# Designing a nanobody against a YchJ-like protein

The target was the YchJ-like middle NTF2-like domain-containing protein from Campylobacterota.

Target sequence: MKCYCKSGLDFSECCEPILRVQKPATTALSLMRSRYSAYCLGDVNYLQATTHDHTWSDEELKFIQDWADNSLWQHLEIIESSDDIVEFKAYYIFDHVQHLHHERSTFIKINDMYKYVDGEIYEDKVKFTNNQKCICGSGVKYKRCCLPKLKK

Starting nanobody, numbered sequentially: QVQLQESGGGLVQPGGSLRLSCAASGRTIVRYDASWFRQAPGKEREFVATARAPFGAKFYADSVQGRFTVSRDNAKNTVYLQMNSLKPEDTAVYYCAIKDFFSRDPDDIYWGQGTQVTVSS

Predicted complex (target, then binder):
């Protein structure tokens, strides 16, 4: 299957070995892609383990779990990456509303492993309509792609 | 019920610094976006900065970008605004506000009482 992180690689050759701790995330970008895949899978333990200098309270863990589990994660677009910075756009659906999470994230390398530190978010003006091509990249309209998947 | 108490305001010279605090009580701030707003005399309340739930991903108004830093400490149930390189136009009452990250109700916002910041020589 293609990787959740939208790299175009198979999951088994992209994020899976990193998520299973079979190999380290050796770049800020590979860590960020693996964390996006963790959101898609609801793997909050991985997200906690890859966050620098913070032990999550039960309430913080519940928040991240709720966000991951109740979102349909549509797409990941990488804007910029460097040794310690990744800027990205993550598109997701929560409570039947399409959202854009645009963040410029800072990473740190500890013992040859990257960890997420923090980020700055941006408020982009993005118009979502049912008749537009689905942002997930299927090539069909949102109303015929991701919208039907939201049925309860 | 939620109560927000700002502190740390005062009089400061241009170029100076202040650190505002907003202590929340009644519930934890973990799931809330925490924001600072300000209102100068005769003007409408304007947005300053947000520390997004749960860990404080940051968003700033253009007028304060690079000078102000917002942060949150969930364990202390407190939000901070570090204000550096202060200018006379930063003079205002500063308000803390929190809004549930998952709420779609635009009126579901809790406000503090405000703290005065005055920048003058």

All structures and binding effects described here were predicted, not measured.

## CDR2 and the target's helical face

Replacing the binder's proline 54 with valine lowered predicted affinity. Proline had rested against the target's Phe63 and Ile64, whereas valine met Phe63 and Trp67. The binder's neighbouring Phe55 traded target His54, Trp56 and Glu60 for Trp67 and His101, suggesting that removing proline's rigid ring rearranged the loop. The starting design remained the incumbent.

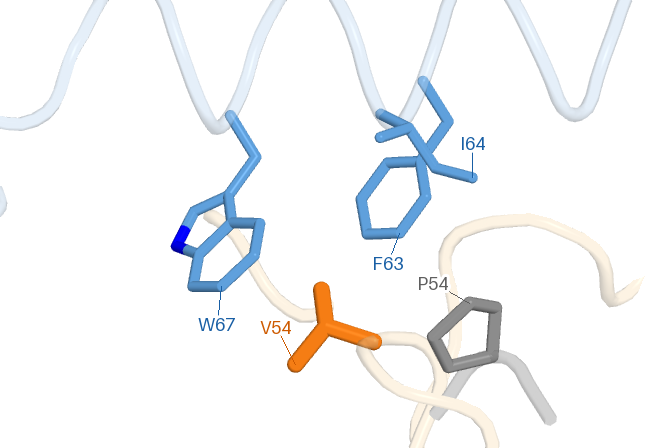
Proline 54 to valine beside Phe63, Ile64 and Trp67, with the old side chain gray, the new one orange and target residues blue. In every panel, a dashed line is a polar contact in that particular model; the text goes by what most predictions agree on, which may be fewer bonds.

For threonine 28 to serine with alanine 57 to serine, predicted binding stayed about level. Ser28 preserved a hydrogen bond to target Glu59 but gave up threonine's packing there. Ser57 settled against target Ile121, which alanine had only grazed. Neither replacement was kept.

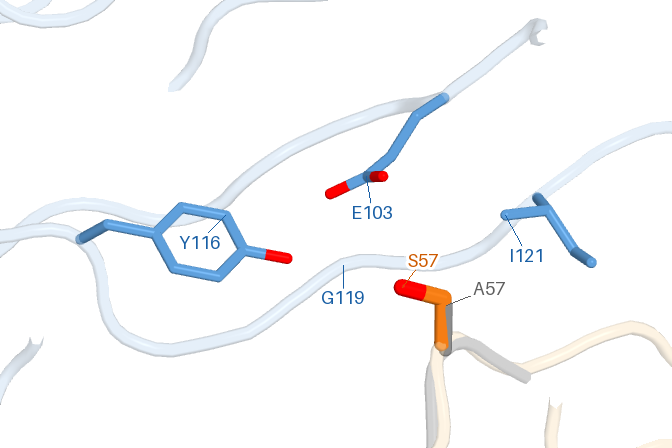
Alanine 57 to serine near target Glu103, Tyr116, Gly119 and Ile121.

The complex bearing proline 54 to valine and alanine 57 to serine was likely far looser than the incumbent's. Proline had packed against target Phe63 and Ile64, but no reliable binding arrangement emerged for the variant, leaving no new contacts to explain the drop.

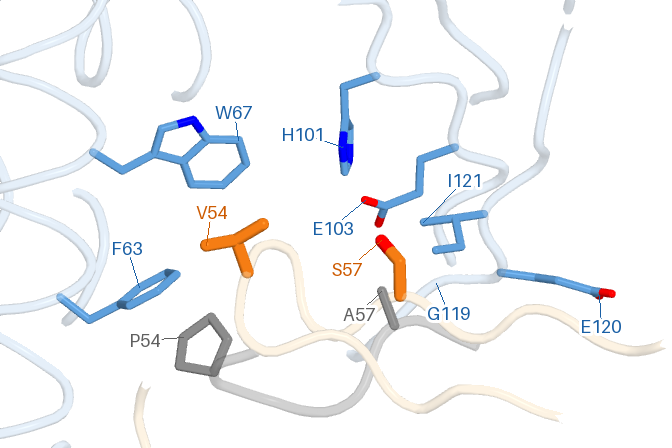
Proline 54 to valine and alanine 57 to serine, overlaid on the earlier pose near target Phe63, Trp67 and Ile121.

## The CDR3 edge

Introducing arginine 104 to serine increased predicted affinity. Arginine had leaned on target Asp95 without forming a salt bridge, while serine merely brushed target Val97. The contacts did not explain the gain, though a long, flexible side chain may have cost more to hold in place than it returned. This design became the incumbent.

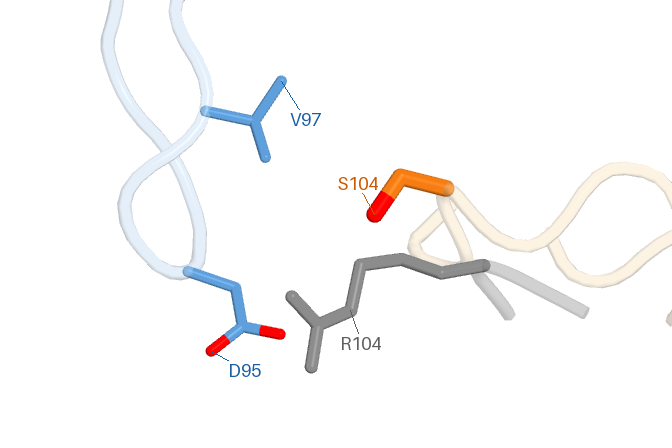
Arginine 104 to serine near target Asp95 and Val97.

## Across the aromatic patch

With arginine 52 to aspartate, proline 54 to valine and alanine 57 to serine, expected affinity was much lower. Asp52 touched target Ile121 as arginine had, Val54 swapped Ile64 for Trp67, and Ser57 hydrogen-bonded to Glu103. The binder's Phe55 left target His54 and Glu60 and gained Tyr116. An acid may have been unwelcome near this acidic stretch, but its effect was not isolated.

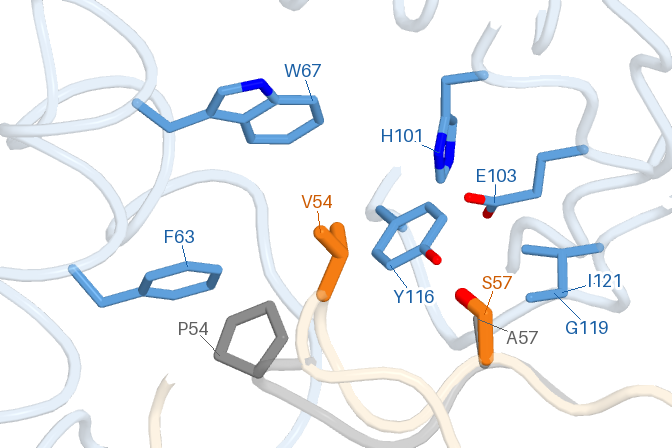
Proline 54 to valine and alanine 57 to serine near target Phe63, Trp67 and Glu103, with the old binder overlaid on the new pose.

Phenylalanine 55 to leucine with phenylalanine 102 to aspartate sent predicted binding sharply downward. Phe55 had contacted target His54, Trp56, Glu60 and Ile64, and Phe102 had sat against Phe63, Trp67 and Phe94. The variant could not be placed with confidence. A charge among aromatic rings was plausibly costly, although either replacement could have been responsible.

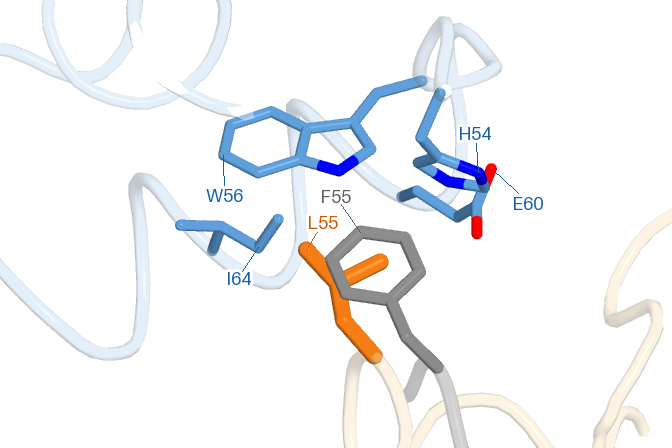
Phenylalanine 55 to leucine beside target His54, Trp56, Glu60 and Ile64.

The binder carrying arginine 31 to aspartate likely formed a far looser complex. This CDR1 arginine had lain against target Phe63, and the variant found no dependable pose. Aspartate probably lacked the reach to cover that ring, and its negative charge may have been repelled by target Glu59.

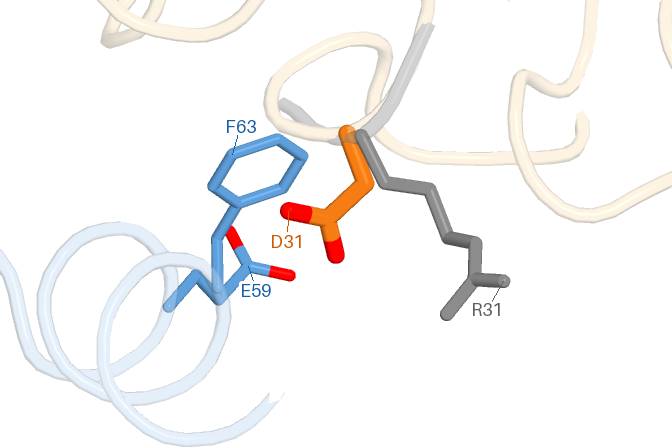
Arginine 31 to aspartate, overlaid on the earlier pose near target Glu59 and Phe63.

Introducing proline 54 to valine and alanine 57 to serine into the Ser104 incumbent greatly decreased modelled affinity. Val54 again exchanged target Ile64 for Trp67, and Ser57 bonded to Glu103. The binder's Phe55 moved from target His54, Trp56 and Glu60 to Tyr39 and Trp67. The drop in the earlier triple replacement evidently had not required Asp52.

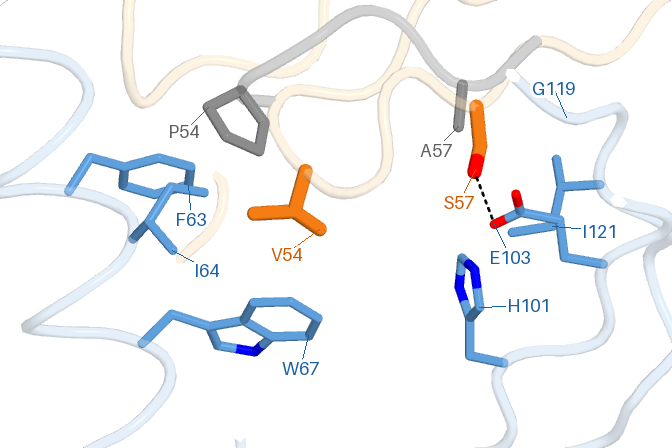
Proline 54 to valine and alanine 57 to serine near target Ile64, Trp67 and Glu103, with the old binder overlaid on the new pose.

With phenylalanine 101 to valine, predicted affinity was far lower. The CDR3 ring had packed against target Phe63 and Trp67, and no convincing complex emerged without it. With the rest of this binder unchanged, the smaller valine probably left too much of that greasy patch uncovered.

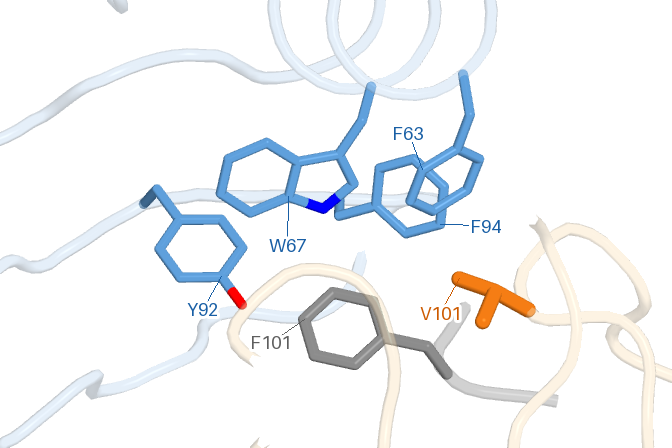
Phenylalanine 101 to valine among target Phe63, Trp67, Tyr92 and Phe94.

## The target's strand edge and its surroundings

For threonine 28 to serine with lysine 58 to arginine, predicted binding moved upward. Ser28 retained the hydrogen bond to target Glu59. In the incumbent, Lys58 had made a backbone hydrogen bond with target Ile121. Arg58 kept it and added backbone pairing with Gly119 and a salt bridge to Asp118. Those contacts suggested that arginine helped, although it was not tested alone. Both replacements entered the incumbent.

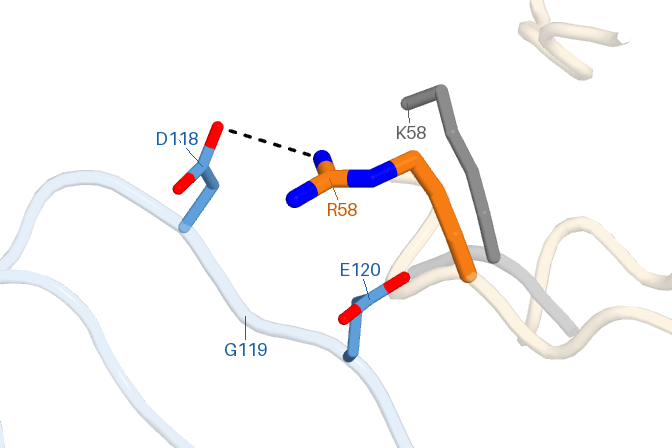
Lysine 58 to arginine beside target Asp118, Gly119 and Glu120.

The complex with alanine 57 to serine alone was likely about as tight as the incumbent's. Alanine had skimmed target Gly119 and Ile121, and serine sat more firmly on Ile121. The hydroxyl appeared tolerable but made no hydrogen bond to the target, and alanine stayed.

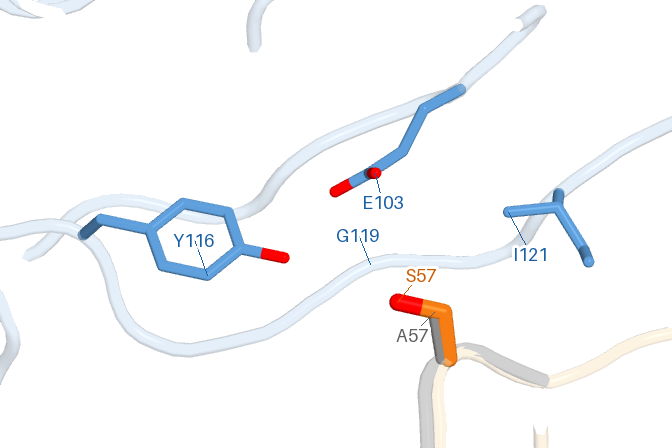
Alanine 57 to serine near target Tyr116, Gly119 and Ile121.

Introducing proline 54 to valine into this incumbent sharply decreased predicted affinity. Valine again reached target Trp67 at the expense of Ile64. The binder's Phe55 lost target His54 and Trp56, and its Arg52 lost Ile121. The loop seemed to surrender its old contacts with little in return.

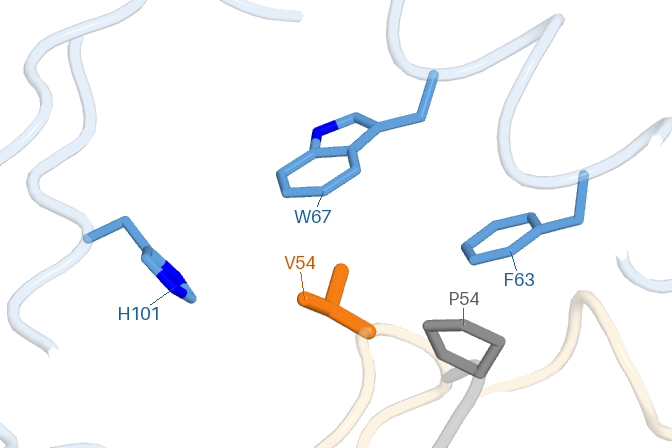
Proline 54 to valine near target Phe63, Trp67 and His101, with the old binder overlaid on the new pose.

With proline 54 to valine, glycine 56 to arginine and alanine 57 to serine, expected affinity was much lower. Val54 kept target Phe63 and Ile64 and added Trp67. Where glycine had made no lasting contact, Arg56 touched target Thr51 and hydrogen-bonded to the backbones of His52 and Val117. Ser57 bonded to Glu103. Meanwhile, the binder's Phe55 gained target Tyr39 but lost His54, Glu60 and Ile64. The new hydrogen bonds apparently could not make this arrangement favorable.

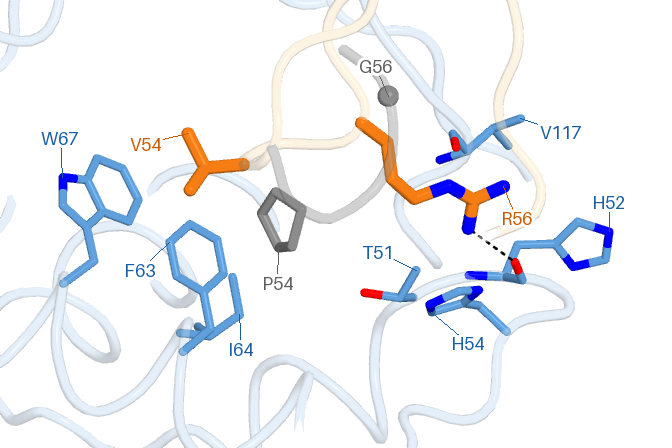
Glycine 56 to arginine and proline 54 to valine near target Thr51, His52, Trp67 and Val117, with the old binder overlaid on the new pose.

Proline 54 to valine, glycine 56 to arginine and phenylalanine 101 to valine moved predicted binding upward. Val54 contacted target Phe63, Ile64 and Trp67. Arg56 made the same backbone bonds and packed against Thr51, Tyr116 and Asp118. Val101 kept Phe63 and exchanged Trp67 for Phe94, while the binder's Phe55 left target His54 and Trp56 for Tyr39 and Trp67.

Each valine had lowered predicted affinity alone, so the replacements appeared to cooperate. Perhaps shrinking position 101 let CDR2 take over Trp67 while Arg56 anchored the shifted loop. This design also differed from the previous one by retaining Ala57, so no single replacement earned the credit. All three joined the incumbent.

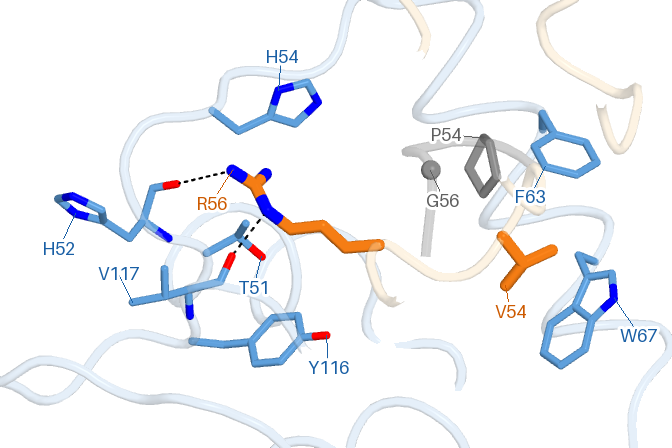
Glycine 56 to arginine and proline 54 to valine near target His52, Trp67, Tyr116 and Val117, with the old binder overlaid on the new pose.

The binder bearing alanine 57 to asparagine likely formed a far looser complex. Alanine now nestled against target Glu103, Gly119, Glu120 and Ile121. Asparagine kept Ile121 and hydrogen-bonded to Glu103, but Val54 lost target Ile64, and Arg56 lost Thr51 and Tyr116. The larger side chain probably pushed its neighbours out of place.

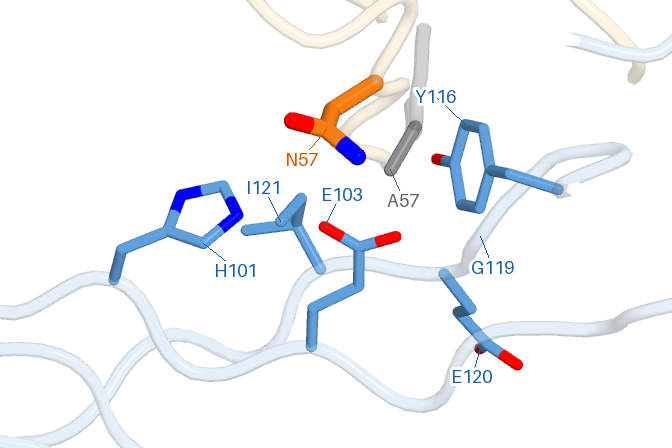
Alanine 57 to asparagine near target Glu103, Gly119, Glu120 and Ile121.

Introducing alanine 53 to aspartate and serine 104 to asparagine greatly decreased predicted affinity. Ala53 had packed against target Phe63, whereas Ser104 had scarcely reached Asp95. The variant had no trustworthy pose. A charge against Phe63 seemed the likelier problem, but the two replacements were never separated.

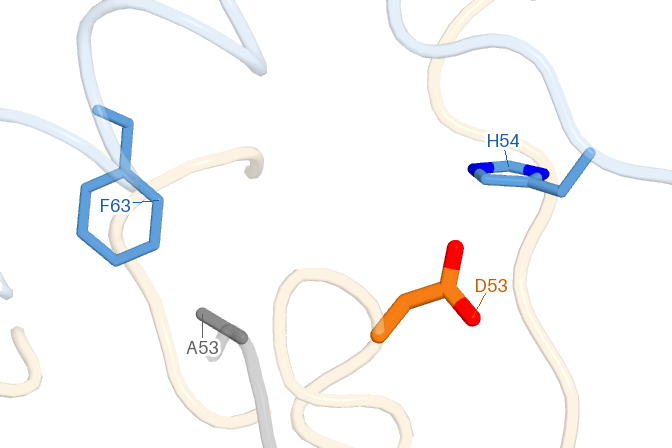
Alanine 53 to aspartate, overlaid on the earlier pose near target His54 and Phe63.

## The whole interface

The best design carried Ser28, Val54, Arg56, Arg58, Val101 and Ser104. It had a confidently modelled interface and was predicted to bind far better than the start.

Final sequence: QVQLQESGGGLVQPGGSLRLSCAASGRSIVRYDASWFRQAPGKEREFVATARAVFRARFYADSVQGRFTVSRDNAKNTVYLQMNSLKPEDTAVYYCAIKDVFSSDPDDIYWGQGTQVTVSS

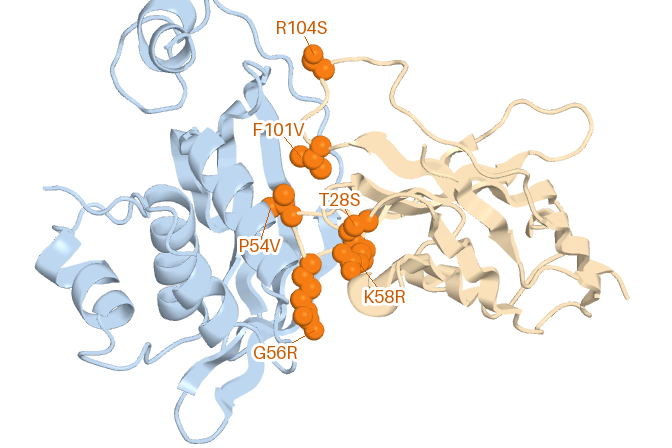
The final complex, with the target pale blue, the binder pale orange and the changed side chains as orange spheres.

The predictions favored nonpolar coverage of the target's Phe63, Trp67 and Phe94. On the binder, that meant a small Ala53, aromatic rings at 55 and 102, and Arg31 lying against Phe63. Valines at 54 and 101 were favored only together, alongside Arg56 reaching the target backbone at His52 and Val117.

Along the target's strand edge, the predictions favored a small residue at binder position 57 and arginine at 58. The latter's backbone pairing with Gly119 and Ile121 persisted in the final model, though its salt bridge did not. At the rim, serine sufficed at 28 to hydrogen-bond with target Glu59, and serine was preferred to arginine at 104.

The choices to avoid were extra bulk at 57, either valine alone, and acids facing the aromatic patch. Every design that introduced an aspartate had much lower predicted affinity, although only position 31 was tested by itself.